Sequence substitutions in an 89-residue minibinder for a peptidoglycan binding-like domain-containing protein of Aureimonas

The target is a peptidoglycan binding-like domain-containing protein from an unclassified member of the bacterial genus Aureimonas, and the chain used here may be only one domain of it. Structures and outcomes alike are inferred by computation, not measured in an experiment, so whether any of these designs really binds is unknown.

Target sequence: MTALRCLAAFLFLFSASTVRAEEELTSDQWSDVVGFVDQTLSTARSGSDNSRSFGRDVAINVVPQKAVSRSTGEICGAGCYDPCRGFELTVTRDDGRAIYEYSGRRCASSADFSTWRSDGSISLDRVRRSGPDPDLIQRAASYLAALAYLPDEFGTPDADRTMAALSEFRRDAQTQQADNGDITPADIGALRTTVERSNRTGTCAAEPRTRFAACGSSSF

Starting minibinder sequence: DDELDEIVKILRKEYEKNKDKMPKSVIKLVKLFFKKVKKAKKKRAKGDDDDDLNKKIIFLFVRIIDYLYDDGDEEADKLLKKLKKVFGI

Modelled complex:
Amino acid sequence: MTALRCLAAFLFLFSASTVRAEEELTSDQWSDVVGFVDQTLSTARSGSDNSRSFGRDVAINVVPQKAVSRSTGEICGAGCYDPCRGFELTVTRDDGRAIYEYSGRRCASSADFSTWRSDGSISLDRVRRSGPDPDLIQRAASYLAALAYLPDEFGTPDADRTMAALSEFRRDAQTQQADNGDITPADIGALRTTVERSNRTGTCAAEPRTRFAACGSSSF
Amino acid sequence: DDELDEIVKILRKEYEKNKDKMPKSVIKLVKLFFKKVKKAKKKRAKGDDDDDLNKKIIFLFVRIIDYLYDDGDEEADKLLKKLKKVFGI
Repeated sequence: MTALRCLAAFLFLFSASTVRAEEELTSDQWSDVVGFVDQTLSTARSGSDNSRSFGRDVAINVVPQKAVSRSTGEICGAGCYDPCRGFELTVTRDDGRAIYEYSGRRCASSADFSTWRSDGSISLDRVRRSGPDPDLIQRAASYLAALAYLPDEFGTPDADRTMAALSEFRRDAQTQQADNGDITPADIGALRTTVERSNRTGTCAAEPRTRFAACGSSSF
Repeated sequence: DDELDEIVKILRKEYEKNKDKMPKSVIKLVKLFFKKVKKAKKKRAKGDDDDDLNKKIIFLFVRIIDYLYDDGDEEADKLLKKLKKVFGI
């Protein structure tokens, strides 16, 4: 019994970490970013800004730290065969609206420093957004469409229309949630609860829209 | 190789200026850099440019200038950029 509970907790932790990492960049994008990190570690001065763009939607900056010996932690001098460099990585997306700040450390795999490998994880330390979280927008748009605050349209939802619809929902629901032009997980919870209640009763939260409610097939 | 000679000359001047305050491990790093640059110059004169050697020299130089210059030093940035250009890195 004790071993089974430990295994379940262990599996849960792995799943949560994997999901968050994949939302920022694709596997191919990460490979390109790590390639540039390694080039920077081989050729760039400590504390320098090293920037590159990948396509139209990803810009990065790498700031390397001084090389230290993996075994001693001291400055990697002439007798050093095991150099490691810490670094700060900033990924900028969505035309500067989303900024992801990572830190990590990589160590040379050979004395010629032509290959590097991670020493621990590349950790996401901070996310700064100057607009609503796109994942929350997409989830909210689905619920808002189900409640007839938005049309049911294919593709990526418009953030401005979704936020406007969310504001209508907040007024109708009389929520106490922050309305600073941002969307939160609490908004998703409130929307989900309202959709679930509407499905159970066969009614729609349609007060701000026309008397005709688009609640799927339950209206017919 | 006039650009490479100028870089070496500038670094030697900074080395002589600071060597009394340098740790032994950094002094050895600077001497190793000069030795490998000499080897690289011989290979370049023969038309036998050794890319692996050049990369080792760049990483040696990075470690040396990280000791000798403060973060954000424009001269250090300029020297490293020149050395990368000489080696096509």

The site on the target combines a short helical stretch (Ser42, Thr43), strand residues (Pro83, Arg85, Trp116) and several loops, among them Ala44 to Ser46, Lys66 to Ala67, and the segments around Cys76 and Phe113. It offers greasy surface from Pro83, Phe113 and Trp116, and positive charge from Arg45, Lys66 and Arg85. The starting binder covers it mainly with its third helix. There, Phe59 rests against target Ser42, Pro83, Arg85, Phe113 and Trp116, Val62 touches Thr43 and Ala44, and Asp66 forms a salt bridge with Arg85. Leu29 on helix 2 and Lys84 on helix 4 reach the edges of the site. Each variant below is compared with the template, meaning the best design so far, which at first is the starting binder.

The first variant carries Leu29Tyr, on binder helix 2, and is a much poorer predicted binder than the template. Leu29 lies against target Gly77 and Ala78, a small, uncharged patch. With tyrosine the model finds no placement it trusts, so no new contacts can be read. The added size and polar hydroxyl probably suit this patch less well than a compact greasy side chain.

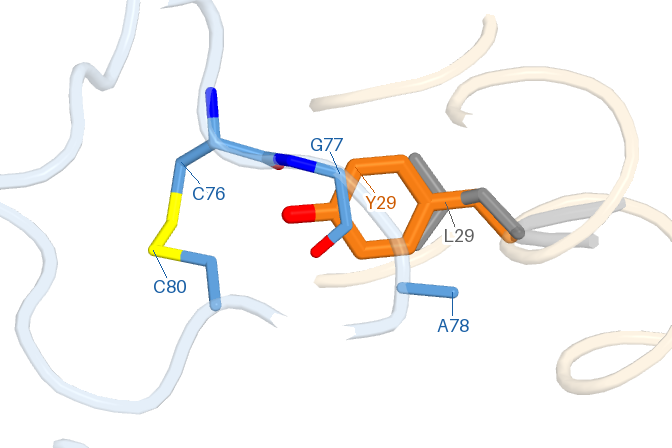
Close-up of Leu29Tyr laid onto the starting pose, with the old side chain gray, the new one orange and target residues Cys76, Gly77, Ala78 and Cys80 blue. Only one of the repeated predictions is pictured each time, with dashes for its possible hydrogen bonds; the discussion ignores those that don't recur across predictions.

Val62Leu, in the middle of binder helix 3, gives a variant that is also a much poorer predicted binder. Val62 touches target Thr43 and Ala44 in the template, whereas the leucine variant has no reliable predicted pose. Both side chains are greasy, so the likelier difference is size: leucine is slightly larger, and there may be little room for it here.

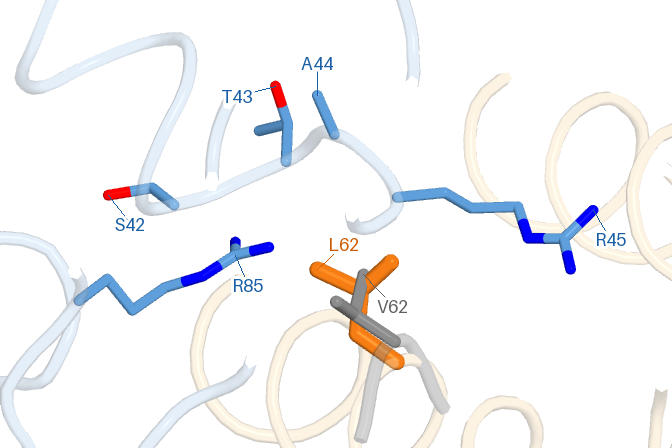
Close-up of Val62Leu, with target residues Ser42, Thr43, Ala44, Arg45 and Arg85.

With Phe59Tyr, also on helix 3, the variant is predicted to bind much less well than the template. Phe59 meets more target residues than any other binder side chain: Ser42, Pro83, Arg85, Phe113 and Trp116. Tyrosine keeps the aromatic ring but adds a hydroxyl, and the complex is no longer predicted with confidence. A polar group in such largely greasy surroundings is a plausible cause.

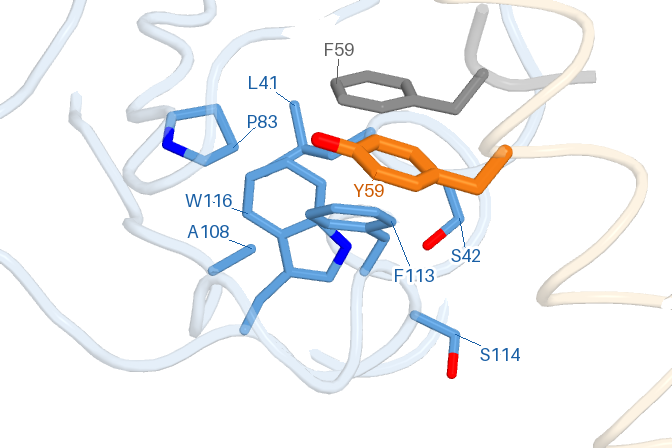
Close-up of Phe59Tyr, with target residues Leu41, Ser42, Pro83, Ala108, Phe113, Ser114 and Trp116.

Phe59Leu tests the same position with a side chain that is greasy but not aromatic. This variant, too, is a much poorer predicted binder, and again the model cannot place it dependably. Leucine is smaller than phenylalanine and has no ring, so it probably fills the space beside target Pro83, Phe113 and Trp116 less completely.

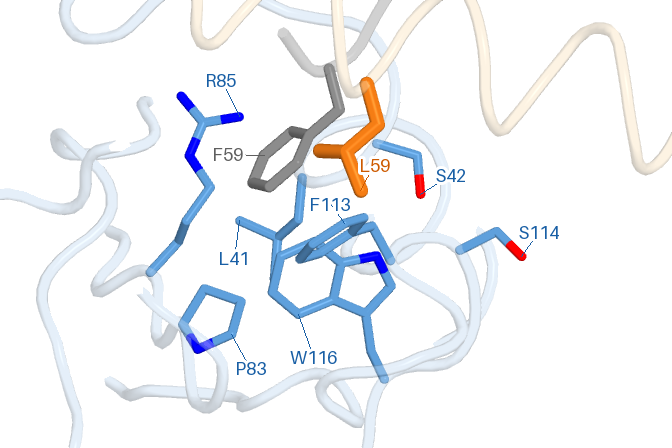
Close-up of Phe59Leu, with target residues Leu41, Ser42, Pro83, Arg85, Phe113, Ser114 and Trp116.

Leu29Gln returns to helix 2, and the resulting variant is a much poorer predicted binder than the template. The leucine contacts with target Gly77 and Ala78 have no trustworthy replacement, because the pose itself is uncertain. Glutamine is polar, and it likely gains too little from this small patch to repay the loss of a greasy contact.

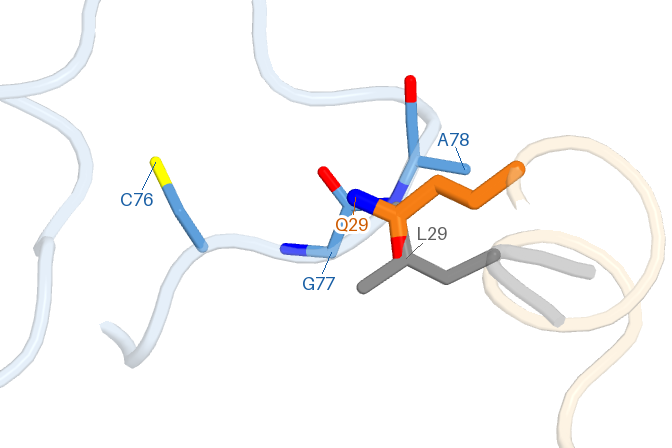
Close-up of Leu29Gln, with target residues Cys76, Gly77 and Ala78.

Lys84Tyr lies on binder helix 4, at the edge of the site, and makes a poorer predicted binder, though the drop is smaller than those before it. The lysine side chain hydrogen-bonds to the backbone of target Thr43 and rests against that residue, and the tyrosine does both as well. Elsewhere, binder Asp52 now sits near target Asp112, two like charges. The contacts at position 84 do not explain the result.

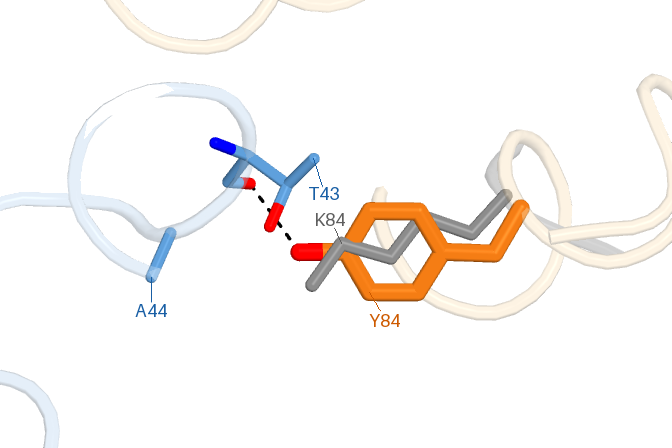
Close-up of Lys84Tyr, with target residues Thr43 and Ala44.

Arg63Leu, on helix 3, yields a better predicted binder than the template. The arginine touches target Ala67 and hydrogen-bonds through its side chain to the backbone of Cys76; the leucine gives up both and lies against Cys76 instead. Binder Lys55 gains a contact with Ser114, while Phe59 loses Arg85 and Asp52 again comes close to Asp112. A greasy side chain may simply be cheaper to bury here than a charged one. This variant becomes the template, and Leu63 is carried forward.

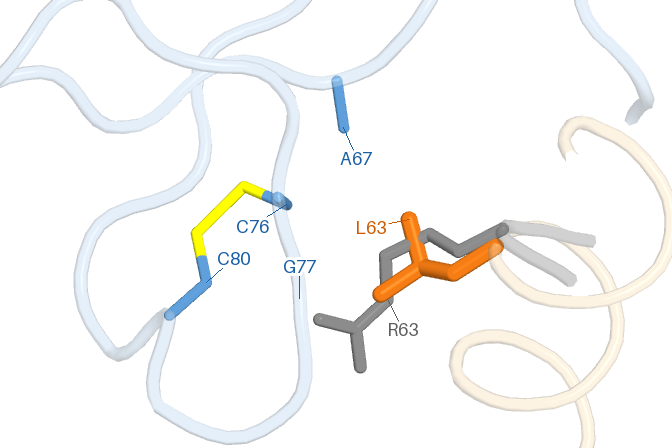
Close-up of Arg63Leu, with target residues Ala67, Cys76, Gly77 and Cys80.

Lys28Arg + Leu29Phe changes two neighbors on helix 2, and the variant is a poorer predicted binder than the new template. Arg28 now rests on target Ala78, which Lys28 hardly reaches, and Phe29 adds Cys76 to the Gly77 and Ala78 contacts of leucine. Asp66 also gains a salt bridge with Arg45. Against this, Leu63 loses Cys76 and Lys55 loses Ser114. The contact list, with its several gains, does not account for the decline, and the two substitutions cannot be separated.

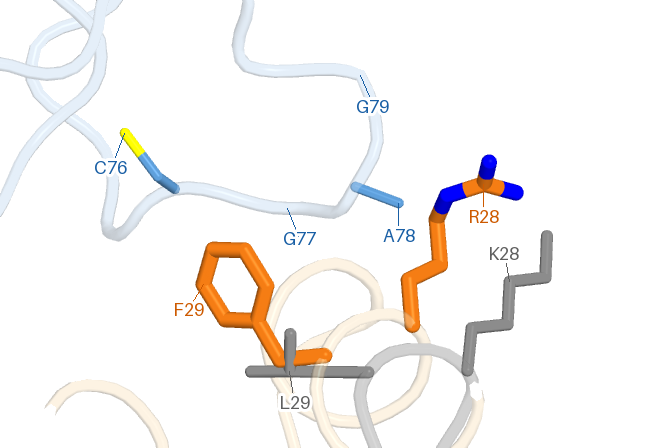
Close-up of Lys28Arg + Leu29Phe, with target residues Cys76, Gly77, Ala78 and Gly79.

Leu63Tyr + Asp73Lys pairs a helix 3 position with one in the following loop. The variant is a much poorer predicted binder, and its pose is not predicted with confidence. In the template, Leu63 lies against target Cys76, and Asp73 makes only slight contact with Arg45. Lysine would bring a positive charge toward that arginine, which may contribute, but the share of each substitution is unknown.

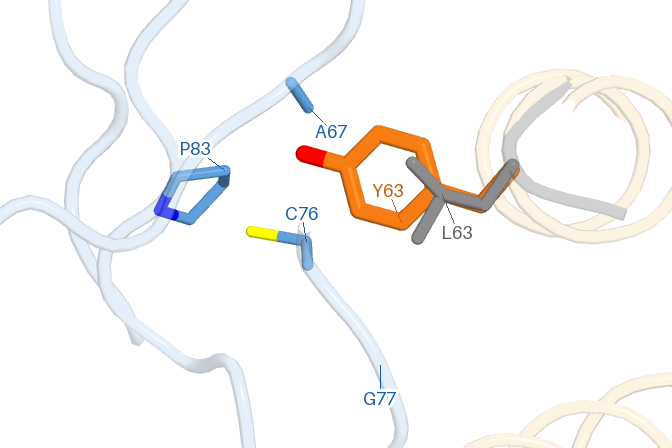
Close-up of the Leu63Tyr substitution, with target residues Ala67, Cys76, Gly77 and Pro83.

Leu32Ile + Asp66Met alters helix 2 and helix 3 together, and this variant is predicted to bind much less well. Leu32 has only a faint contact with target Ala78, while the Asp66 side chain hydrogen-bonds to the backbone of Ser46 and rests against it. No dependable pose remains. Methionine has no charge and cannot replace that hydrogen bond, a likely handicap, although the isoleucine may also play a part.

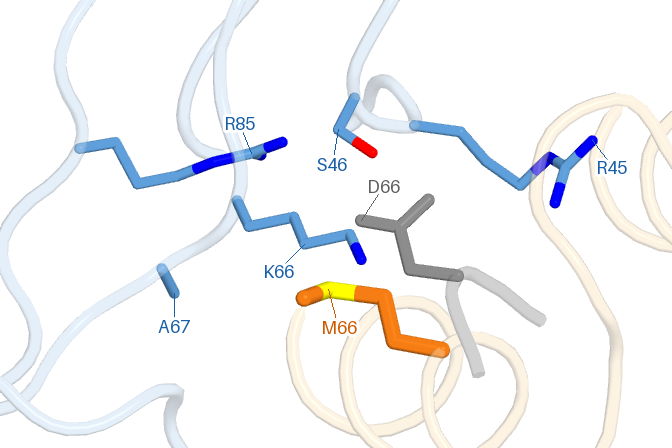
Close-up of the Asp66Met substitution, with target residues Arg45, Ser46, Lys66, Ala67 and Arg85.

Leu29Tyr is tried again, now beside Leu63, and the variant remains a much poorer predicted binder than the template. This time a pose can be read. Tyr29 hydrogen-bonds through its side chain to the backbone of target Gly77 and Cys80 but no longer touches Ala78, and Leu63 loses its contact with Cys76. The new hydrogen bonds apparently do not repay the greasy contact given up.

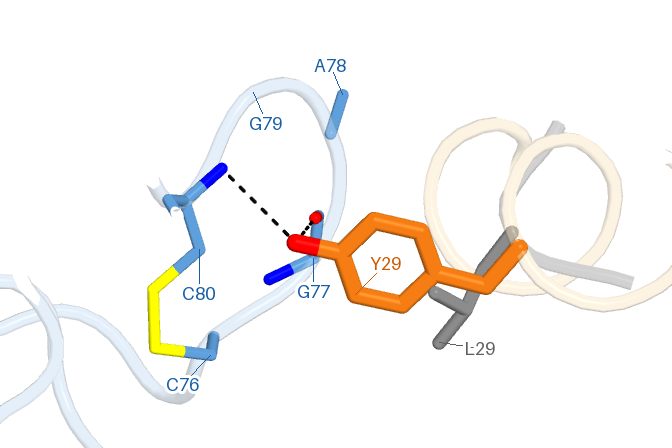
Close-up of Leu29Tyr in the Leu63 background, with target residues Cys76, Gly77, Ala78, Gly79 and Cys80.

Lys56Arg, near the start of helix 3, keeps the positive charge, yet the variant is a poorer predicted binder. Lys56 lies against target Asp112 and Phe113; Arg56 leaves both and hydrogen-bonds to the backbone of Ala111, while Lys55 loses Ser114. Losing the neighborhood of an acidic residue is a reasonable explanation, since a positive side chain suits Asp112.

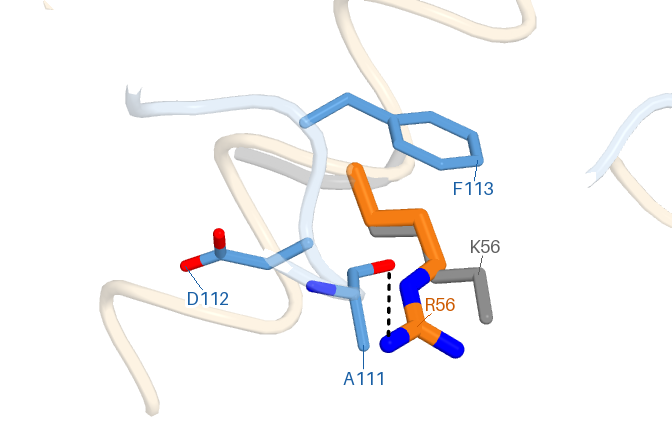
Close-up of Lys56Arg, with target residues Ala111, Asp112 and Phe113.

Leu29Tyr + Leu63His gives a variant that is a much poorer predicted binder than the template. Both greasy contacts fade: Tyr29 only grazes target Cys80 and Phe113, and His63 only grazes Ala67. A salt bridge from Asp66 to Arg45 appears but does not rescue the prediction. Because Leu29Tyr alone already fares much worse on this template, the effect of histidine stays unresolved.

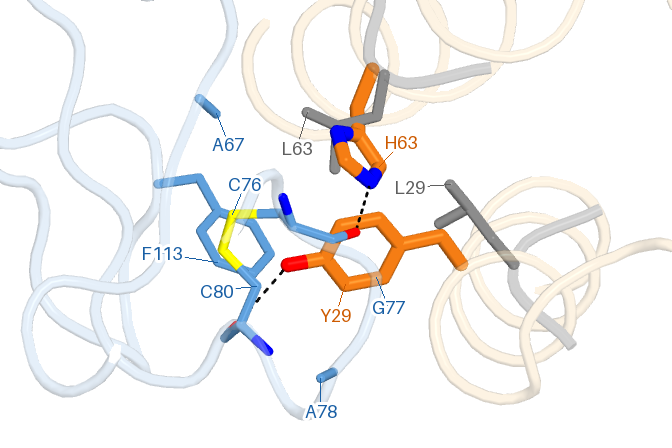
Close-up of Leu29Tyr + Leu63His, with target residues Ala67, Cys76, Gly77, Ala78, Cys80 and Phe113.

Phe59Met replaces the ring with a flexible greasy chain, and the variant is a much poorer predicted binder. Met59 still touches target Ser42 and Phe113 but loses Pro83 and Trp116. Small gains by Ser25 and Lys28 on helix 2 do not make up for this. The missing aromatic ring is the likely reason, as methionine covers less of the greasy surface.

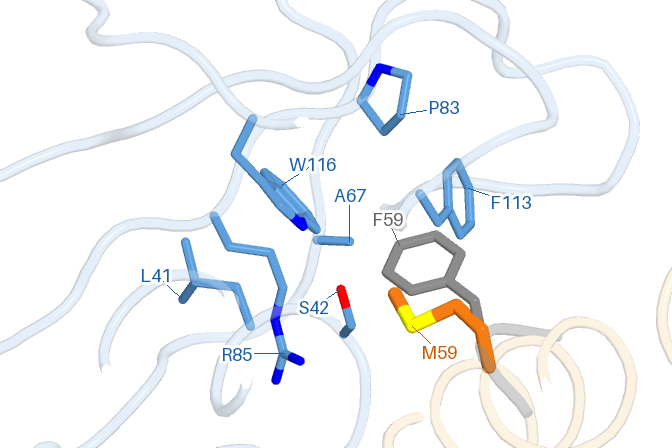
Close-up of Phe59Met, with target residues Leu41, Ser42, Ala67, Pro83, Arg85, Phe113 and Trp116.

Phe59Tyr, repeated in the Leu63 background, again makes a much poorer predicted binder. Here the pose is readable, and Tyr59 keeps every target contact of the phenylalanine: Ser42, Pro83, Phe113 and Trp116. Lys56 even gains a hydrogen bond to the backbone of Ala111, although Lys55 loses Ser114. With the contacts at position 59 unchanged, the extra hydroxyl is the probable burden.

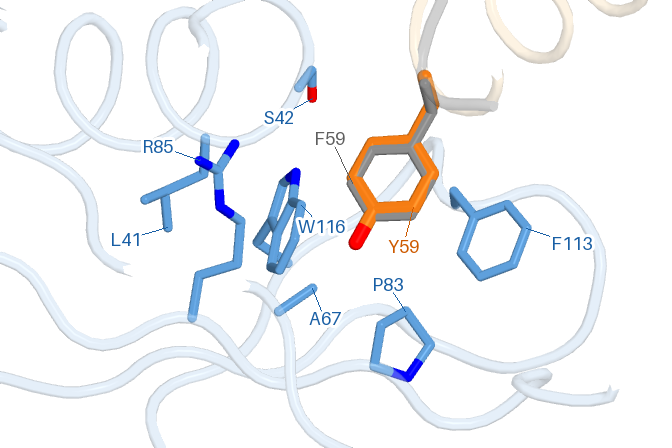
Close-up of Phe59Tyr in the Leu63 background, with target residues Leu41, Ser42, Ala67, Pro83, Arg85, Phe113 and Trp116.

Lys28Phe + Leu29Tyr again changes the two neighbors on helix 2, and the variant is a much better predicted binder than the template. The binder shifts on the target. Phe28, where lysine had hardly touched Ala78, now meets Cys76, Gly79, Cys80, Tyr81 and Ser110. Tyr29 leaves Gly77 and Ala78, hydrogen-bonds to Ser69 and to the backbone of Tyr81, and rests on Tyr81 and Phe113. Lys24 and Ser25 also reach Tyr81, and Leu32 reaches Phe113. Two aromatic side chains probably suit this partly aromatic surface. Tyr29 without Phe28 fares much worse, so the gain belongs to the pair, and Phe28 alone is untested. Both substitutions join Leu63 in the template.

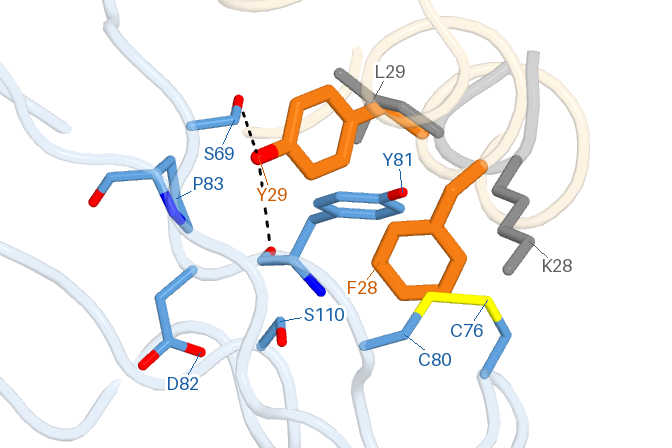
Close-up of Lys28Phe + Leu29Tyr, with the old binder laid onto the new pose and target residues Ser69, Cys76, Cys80, Tyr81, Asp82, Pro83 and Ser110.

Leu32Phe + Phe59Asn leaves the variant a much poorer predicted binder than this template. Phe32 keeps the leucine's contact with target Phe113. Asn59 forms hydrogen bonds with Ser42 and Phe113 but loses Pro83, Ala108 and Trp116, and Phe28 loses Cys76, Cys80 and Ser110. A small polar side chain is a poor match for the greasy surface around position 59, though the pairing leaves the role of Phe32 open.

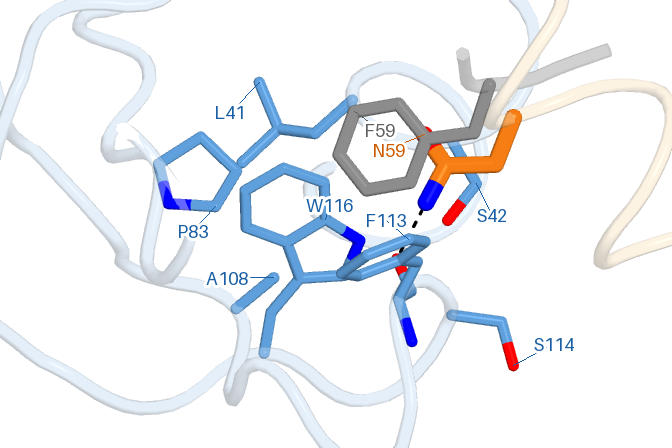
Close-up of the Phe59Asn substitution, with target residues Leu41, Ser42, Pro83, Ala108, Phe113, Ser114 and Trp116.

Asp71Ser, in the loop after helix 3, gives a much poorer predicted binder. Asp71 hydrogen-bonds to target Ser46, rests against it and forms a salt bridge with Lys66. The serine variant has no pose the model supports. Serine is neutral and cannot form that salt bridge, which probably matters beside a positively charged lysine.

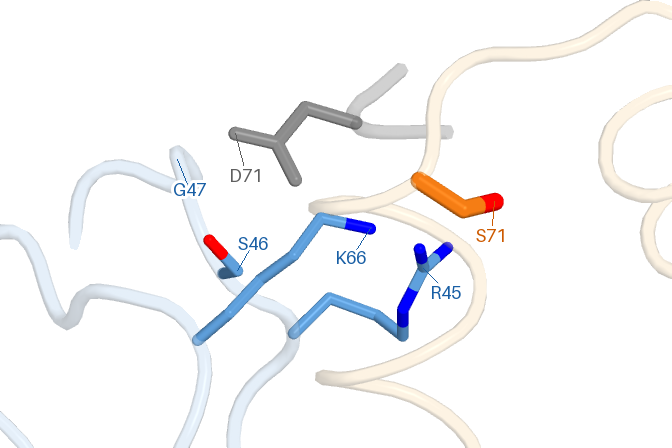
Close-up of Asp71Ser laid onto the template's pose, with target residues Arg45, Ser46, Gly47 and Lys66.

The best design overall is therefore the one carrying Lys28Phe, Leu29Tyr and Arg63Leu. It is a much better predicted binder than the starting design, and its interface is predicted with confidence.

Final minibinder sequence: DDELDEIVKILRKEYEKNKDKMPKSVIFYVKLFFKKVKKAKKKRAKGDDDDDLNKKIIFLFVLIIDYLYDDGDEEADKLLKKLKKVFGI

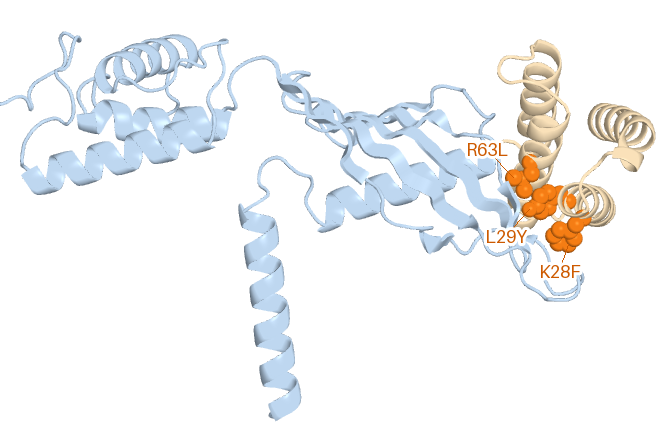
The whole final complex, with the target pale blue, the binder pale orange and the side chains that differ from the start shown as orange spheres.

Taken together, the predictions favor a binder that places a greasy, partly aromatic face on this target and rings it with well-placed charges. Position 59 is the clearest case: it wants phenylalanine, against target Ser42, Pro83, Ala108, Phe113 and Trp116. Tyrosine, leucine and methionine each fare much worse there on their own, and asparagine does so alongside a second change. Position 62 favors valine over the larger leucine, and position 63 favors leucine over arginine; tyrosine and histidine at 63 appear only in poorer variants that carry other changes too. On helix 2, phenylalanine at 28 and tyrosine at 29 work as a pair against Cys76, Tyr81 and Phe113. Tyrosine at 29 beside the original lysine is best avoided, and so is glutamine.

Around this face, the target's Arg45, Lys66 and Arg85 call for acidic partners. Asp71 is best kept, and Asp66 probably is too, although its replacement is tested only together with another substitution. Lysine is preferred at 56, near Asp112, and at 84, near Thr43, with smaller penalties for the alternatives tried. Other contacting residues, such as Ile58, Leu60, Ile65, Asp70 and Asp77, are never varied, so their importance remains open. One caution applies throughout: extra contacts or hydrogen bonds do not guarantee a better prediction, as several variants gain them and still fall behind.